# Single-residue swaps in a nanobody against a DUF3168 domain-containing protein

The target was a DUF3168 domain-containing protein from Pseudomonadota.

Target sequence: MANPTFESIRLAIERRLATWDGVPVEYDGAPHCPALKAAIEAKQSWVRCTIQHTQSITAGIGSSPCVRRTGLVQFQVFTDRLKSSRPAALLADSLAAHFEYYQDGQFETQAASVQRIGDSDGWYMYLVSLPFRMG

Starting nanobody, numbered sequentially along the chain: DVQLVESGGGLVQPGGSLRLSCAASGFTLSTKSLGWFRQAPGKEREFIGTIIGAVDLPWYAVSEKGRFTISRDNSKNTLYLQMNSLRPEDTAVYYCARVYGGFLGENVEYWGQGTLVTVSS

Here is the predicted structure of the unmutated complex.
Amino acid sequence: MANPTFESIRLAIERRLATWDGVPVEYDGAPHCPALKAAIEAKQSWVRCTIQHTQSITAGIGSSPCVRRTGLVQFQVFTDRLKSSRPAALLADSLAAHFEYYQDGQFETQAASVQRIGDSDGWYMYLVSLPFRMG
Amino acid sequence: DVQLVESGGGLVQPGGSLRLSCAASGFTLSTKSLGWFRQAPGKEREFIGTIIGAVDLPWYAVSEKGRFTISRDNSKNTLYLQMNSLRPEDTAVYYCARVYGGFLGENVEYWGQGTLVTVSS
């Protein structure tokens, strides 16, 4: 029985995001594609996805223990500060609804939390956080 | 069955304006993203922009340069493209499309038939 890998966690999150009907997403610090770079320059809404792993838990008995990996998937939702903040809240709700209580094999998420972080560098920012486990 | 029917194309002089409509059937606009594309003669299909369904948020490709506005009327299940300050290079077949999971319009689920816009004096 193979333990879940950090790459399998990333893939599960990416697969779920690929079906989200929303704005462009920067995955885990990847280089911005031309469309995302253009959107940022034009102050169009976008999202940054960050995966924060926490301490793994041994789950199992005997000489070949299973490992449960846990953490947070976080989405920073950016919208133009000079426009209404309502789109940021709606995007945050859409992400929360798309991701909370999601299962893909051994990957599971729990209830989303949404925080209005405020603004910086001309952007409103909301933070959507989802605890996850794999294993 | 999903259907997308464009209308409003035609001949317009440079500097003019035109509003395209896309009547949708077989789904509710407020739950799916619809977008506009165009294909000029001899060119690849170009994404113009979209309205993200559940959040009613317009999102534009930078190439439109602020001259185009996308809107929708959920009571009529209709998407609109308002084109202002038209130029000869805007001559193209304009397509409405239902898109999925994509800010780039890379995942098109359904295409309309297209409506021709010709900008010439």

All structures and binding effects described here, however plausible, were computed rather than measured.

## Round 1: p.Ile52Asp

Swapping in p.Ile52Asp, in CDR2, was predicted to leave a far weaker binder. Ile52 had rested against target Gly22, and with aspartate no reliable binding pose emerged. Glycine exposes the backbone, which a hydrophobic side chain can probably cover more cheaply than a carboxylate that must shed water.

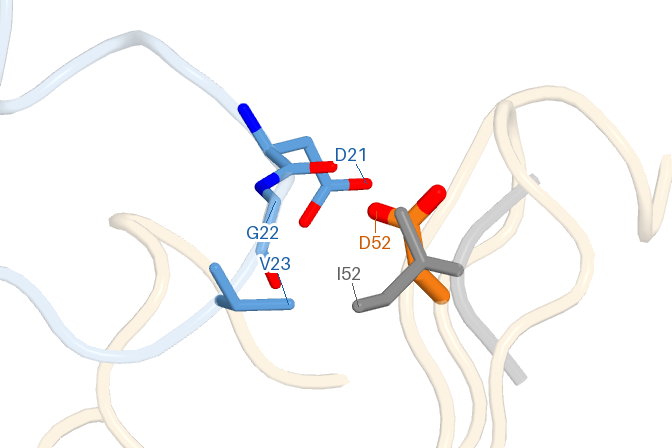
The p.Ile52Asp swap, with the old side chain gray, the new one orange, and target Asp21, Gly22 and Val23 blue. In every panel, a dashed line is a polar contact in that particular model; the description keeps to bonds found in a majority of the models.

## Round 2: p.Ala54Val

Given p.Ala54Val in CDR2, predicted binding stayed about level. Ala54 had no consistent partner, whereas valine reached target Ser94. CDR3 gained contacts with target Leu17, Ala18 and Asp21, but binder Trp59 lost target Val23 and binder Tyr100 lost its hydrogen bond to target Thr19. These changes may have cancelled, and alanine was retained.

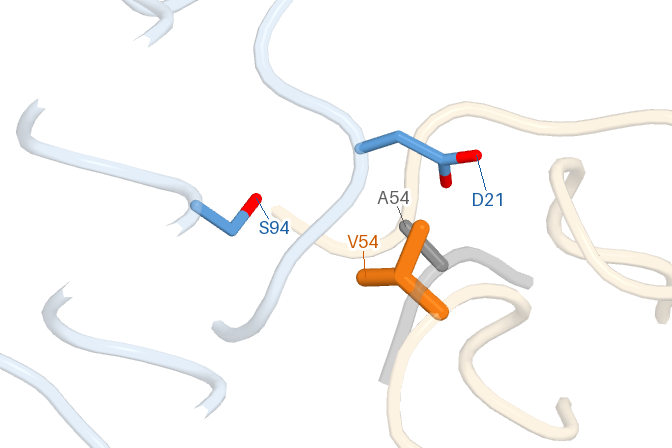
The p.Ala54Val swap beside target Asp21 and Ser94.

## Round 3: p.Gly53Glu

Judged against the running best, the p.Gly53Glu variant's modelled hold was far looser. Gly53, in CDR2, had just grazed target Asp21, and the variant could not be placed with confidence. Glutamate plausibly brought both crowding and a like charge to that aspartate.

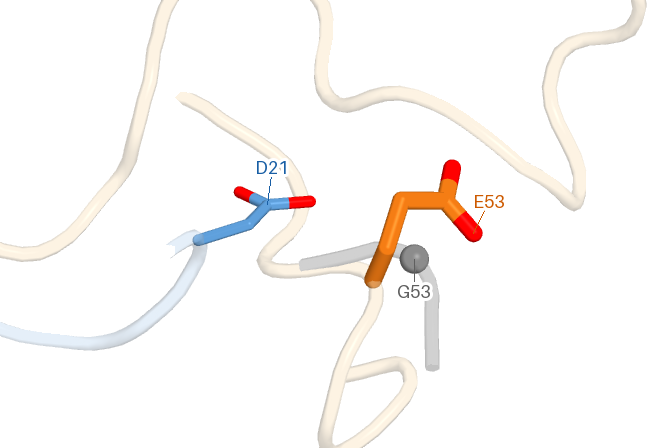
The p.Gly53Glu swap beside target Asp21.

## Round 4: p.Phe103Tyr

When p.Phe103Tyr was introduced in CDR3, the computed verdict was essentially no change. Phenylalanine had lain against target Pro24 and Cys33, while tyrosine covered Gly22, Val23 and Pro24. Binder Tyr100 lost its hydrogen bond to target Thr19. Either aromatic ring seemed acceptable, and phenylalanine stayed.

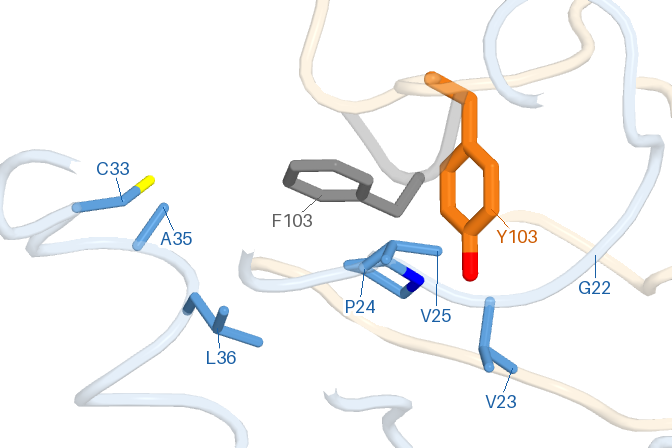
The p.Phe103Tyr swap near target Gly22, Val23, Pro24 and Cys33.

## Round 5: p.Trp59Ala

For p.Trp59Ala in CDR2, the prediction in short was much worse binding. Tryptophan had spanned target Val23, Pro24, Ala39 and Gln44 and hydrogen-bonded to the Ser45 backbone. A methyl group offers neither that breadth nor a donor, which probably explained why no dependable complex was found.

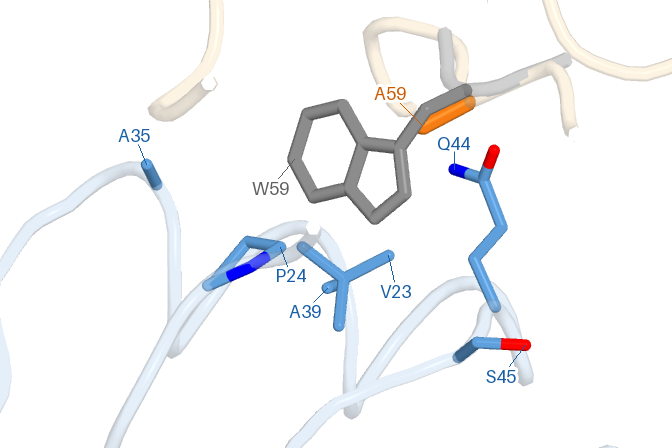
The p.Trp59Ala swap among target Val23, Pro24, Ala39, Gln44 and Ser45.

## Round 6: p.Ser33Thr

Introducing p.Ser33Thr in CDR1 gave a decline in predicted binding. Serine had hydrogen-bonded to target Asp21, whereas the variant's pose was uncertain. Threonine keeps the hydroxyl, so its branching methyl may have crowded the site or misdirected that group.

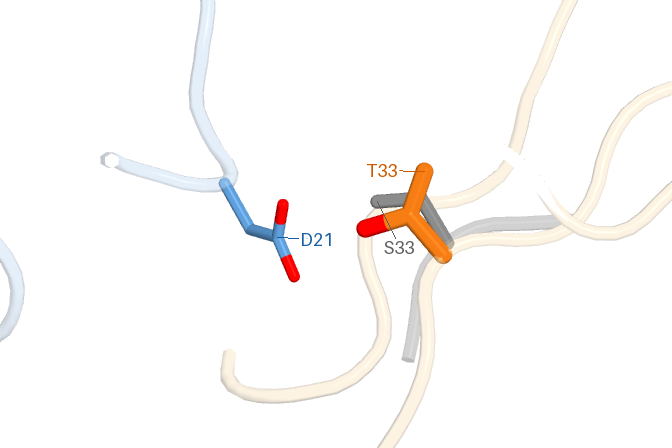
The p.Ser33Thr swap beside target Asp21.

## Round 7: p.Ile52Thr

Swapping in p.Ile52Thr left a much weaker binder in the prediction. The contact with target Gly22 gave way to an unresolved pose. Threonine is branched like isoleucine but smaller and polar, suggesting that branching alone was insufficient.

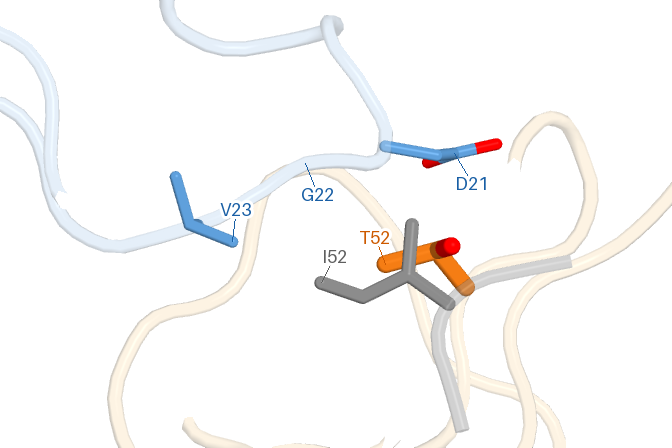
The p.Ile52Thr swap near target Asp21, Gly22 and Val23.

## Round 8: p.Ile52Asn

Computed binding, given p.Ile52Asn, dropped steeply. No trustworthy arrangement replaced the packing of isoleucine against target Gly22. Because asparagine is neutral, charge was unlikely to have been the only problem with aspartate.

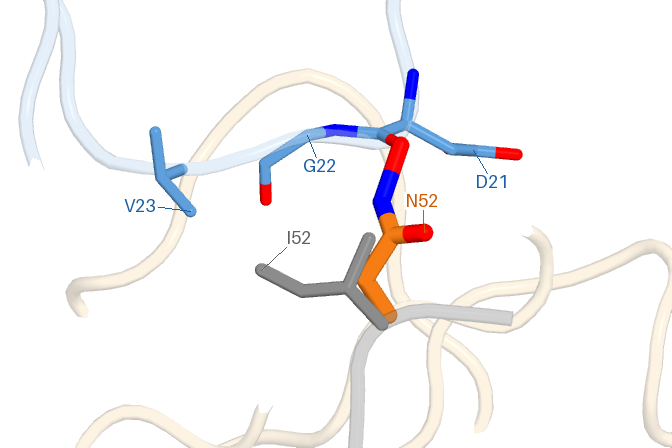
The p.Ile52Asn swap near target Asp21, Gly22 and Val23.

## Round 9: p.Ile52Ser

Against the running best, the p.Ile52Ser variant's predicted hold was looser. Again no convincing pose survived removal of the side chain covering target Gly22. All four replacements pointed to a need for nonpolar bulk, although the contacts did not explain why serine cost less.

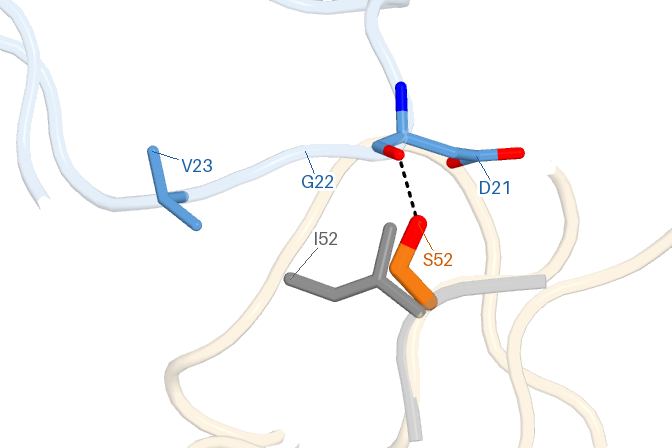
The p.Ile52Ser swap near target Asp21, Gly22 and Val23.

## Round 10: p.Leu57Val

With p.Leu57Val in CDR2, the modelled verdict was severe impairment. Leucine had leaned on Pro87 and Leu91 of a target helix, and the variant had no well-defined placement. Valine is also hydrophobic, so its shorter reach or earlier branching was the likelier cause.

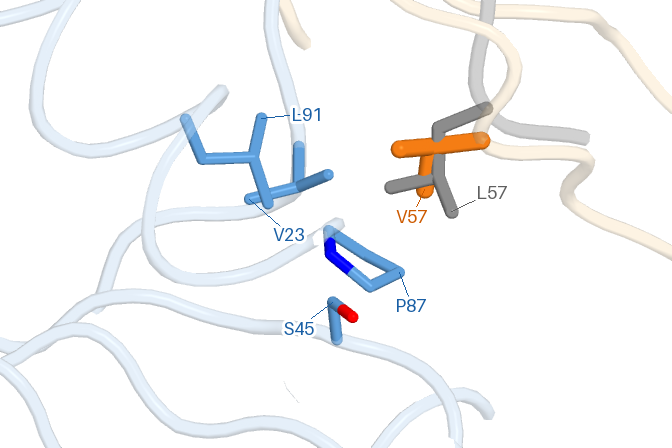
The p.Leu57Val swap among target Val23, Ser45, Pro87 and Leu91.

## Round 11: p.Thr31Gly

In brief, p.Thr31Gly in CDR1 was expected to bind better, and it became the running best. Both residues only brushed target Asp21, and the gains lay elsewhere. Binder Gly53 and Ala54 formed backbone-to-backbone hydrogen bonds with Asp21, and binder Arg98 formed a salt bridge with it. The binder gave up the Ser33 side-chain bond to target Asp21, the Tyr100 bond to target Thr19 and the Trp59 contact with target Val23. Glycine's small size and flexibility may have let the loops settle around the aspartate.

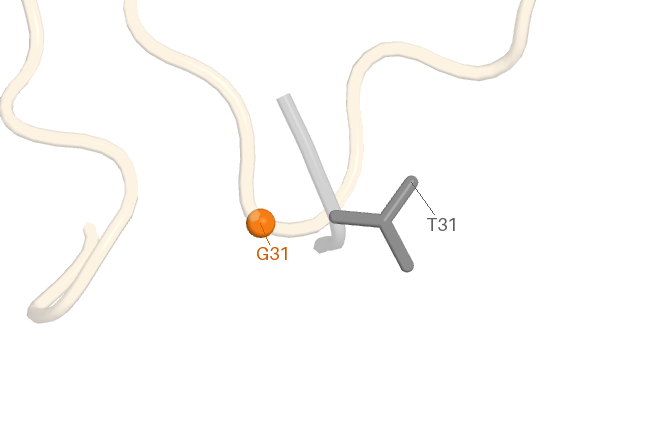
The p.Thr31Gly swap, with no target residue near enough to be drawn.

## Round 12: p.Val99Phe

Introducing p.Val99Phe in CDR3 brought a large decline in computed binding. Either residue scarcely reached target Asp21, but the pose shifted. Binder Phe103 gained target Val23 and Pro24, while binder Tyr100 lost target Ala18. Target Asp21 lost both its salt bridge to binder Arg98 and a hydrogen bond from the binder's Ser33 backbone. The bulky ring probably disturbed this network indirectly.

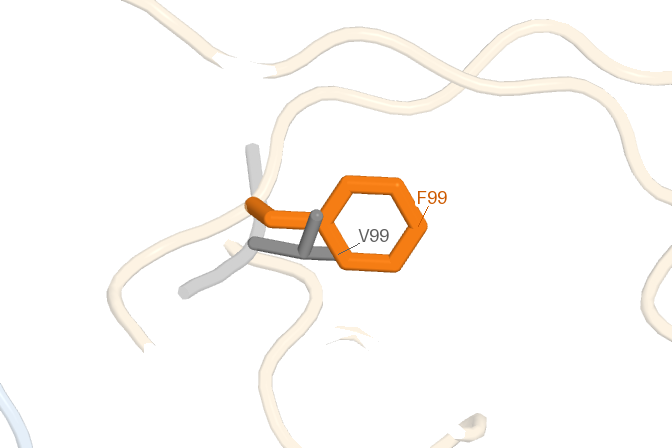
The p.Val99Phe swap, with no target residue within drawing range.

## Round 13: p.Gly101Lys

Swapping in p.Gly101Lys, in CDR3, was predicted to leave a far weaker binder. Glycine had skimmed target Trp20, Gly22, Val23 and Pro24, and lysine yielded no credible pose. There was presumably little room for a long, charged side chain against this loop.

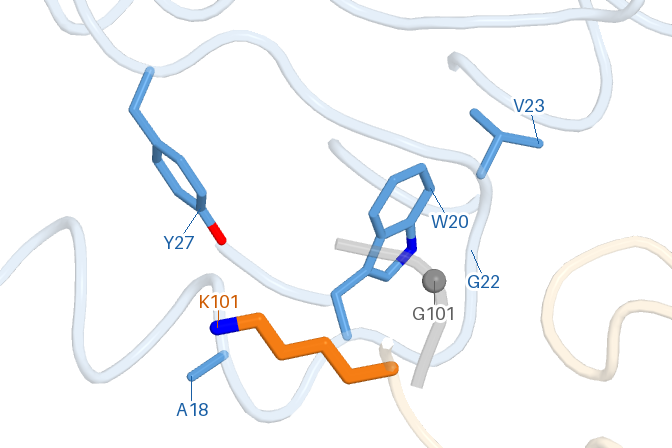
The p.Gly101Lys swap among target Ala18, Trp20, Gly22, Val23 and Tyr27.

## Round 14: p.Val55Ile

Given p.Val55Ile in CDR2, predicted binding rose, and the swap joined Gly31 in the running best. Isoleucine met the same target residues as valine, namely Pro87, Leu90 and Leu91, while binder Tyr100 lost contact with target Trp20. No new partner accounted for the gain, but the extra carbon may have filled this hydrophobic helix surface more fully.

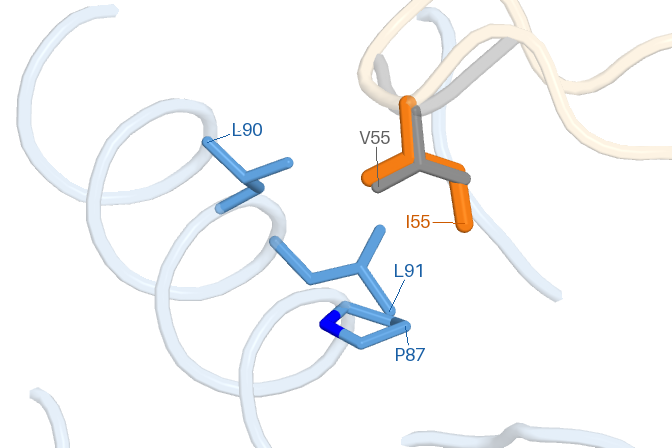
The p.Val55Ile swap beside target Pro87, Leu90 and Leu91.

## Round 15: p.Gly102Ala

Judged against the running best, the p.Gly102Ala variant's modelled hold was firmer, and this CDR3 swap was carried forward. Glycine had lacked a stable contact. Alanine nestled against target Leu17 and Val25 and made a backbone-to-backbone hydrogen bond with Val25, while binder Phe103 gained target Glu14. The methyl group probably both supplied nonpolar packing and steadied the loop.

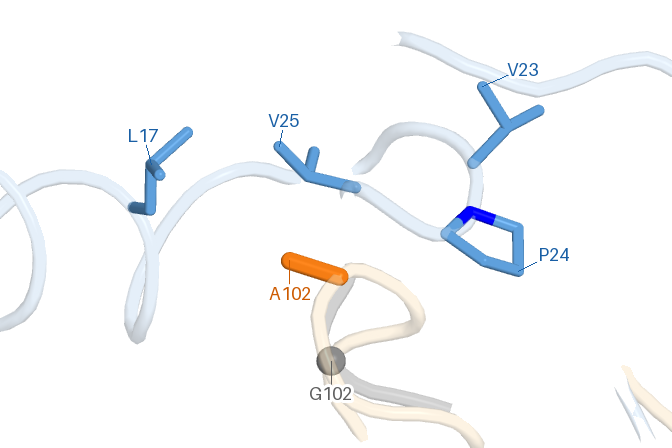
The p.Gly102Ala swap among target Leu17, Val23, Pro24 and Val25.

## Round 16: p.Ser33Asn

When p.Ser33Asn was introduced, the predicted verdict was no appreciable change. Asparagine kept serine's backbone hydrogen bond to target Asp21, packed against that residue and bonded to the target's Gly22 backbone. Binder Lys32 and Trp59 also gained target Asp21 and Val23, respectively. The cost of burying an amide may have offset these additions, and serine remained.

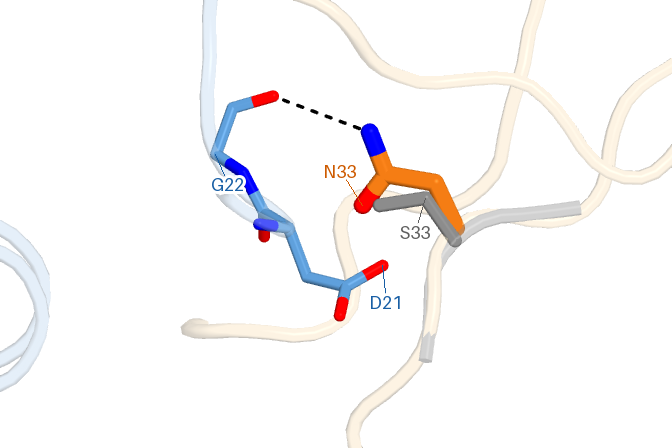
The p.Ser33Asn swap beside target Asp21 and Gly22.

## Round 17: p.Trp59Asn

The short prediction for p.Trp59Asn was much worse binding. Tryptophan had engaged target Pro24, Ala39, Gln44 and the Ser45 backbone, of which asparagine kept only Gln44. Binder Leu104 moved from target Pro24 to Ala35. Together with the alanine result, this suggested that the site needed the broad indole ring.

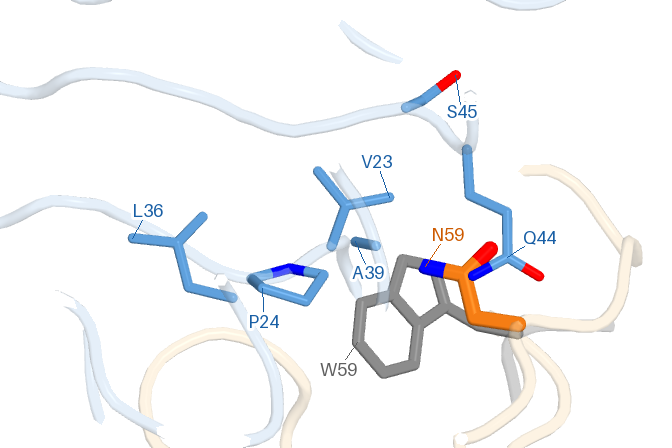
The p.Trp59Asn swap among target Pro24, Ala39, Gln44 and Ser45.

## The resulting design and the target's preferences

The best design combined p.Thr31Gly, p.Val55Ile and p.Gly102Ala. It had a confidently modelled interface and was predicted to bind far better than the starting nanobody.

Final sequence: DVQLVESGGGLVQPGGSLRLSCAASGFTLSGKSLGWFRQAPGKEREFIGTIIGAIDLPWYAVSEKGRFTISRDNSKNTLYLQMNSLRPEDTAVYYCARVYGAFLGENVEYWGQGTLVTVSS

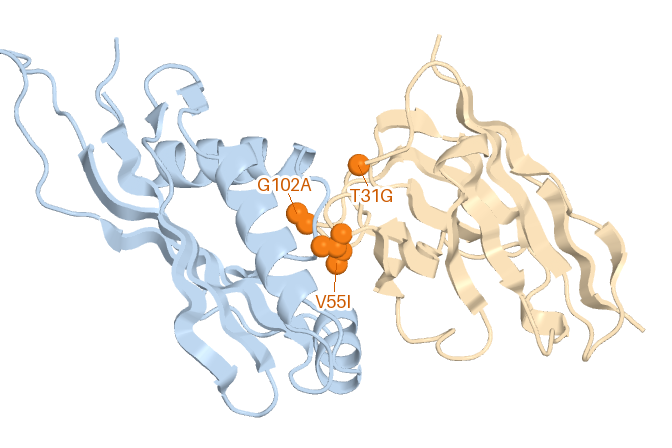
The final complex, with the target pale blue, the binder pale orange and side chains differing from the start as orange spheres.

The predictions favored a binder that enclosed target Asp21, using backbone hydrogen bonds from Ser33, Gly53 and Ala54 and the positive charge of Arg98, apparently helped by glycine at position 31. Around this polar centre they favored nonpolar packing, with binder Ile52 on target Gly22 and Val23, binder Ile55 and Leu57 on the helix bearing target Pro87, and the binder's large Trp59 across target Pro24, Ala39 and Gln44. In CDR3, the small Ala102 suited target Leu17 and Val25, while aromatic Tyr100 and Phe103 covered the region around target Ala18.

Asparagine at binder position 33, valine at 54 and tyrosine at 103 were tolerated without predicted benefit. The predictions disfavored polar residues at 52, small residues at 59, β-branched replacements at 33 and 57, long charged side chains at 53 and 101, and a bulky ring at 99.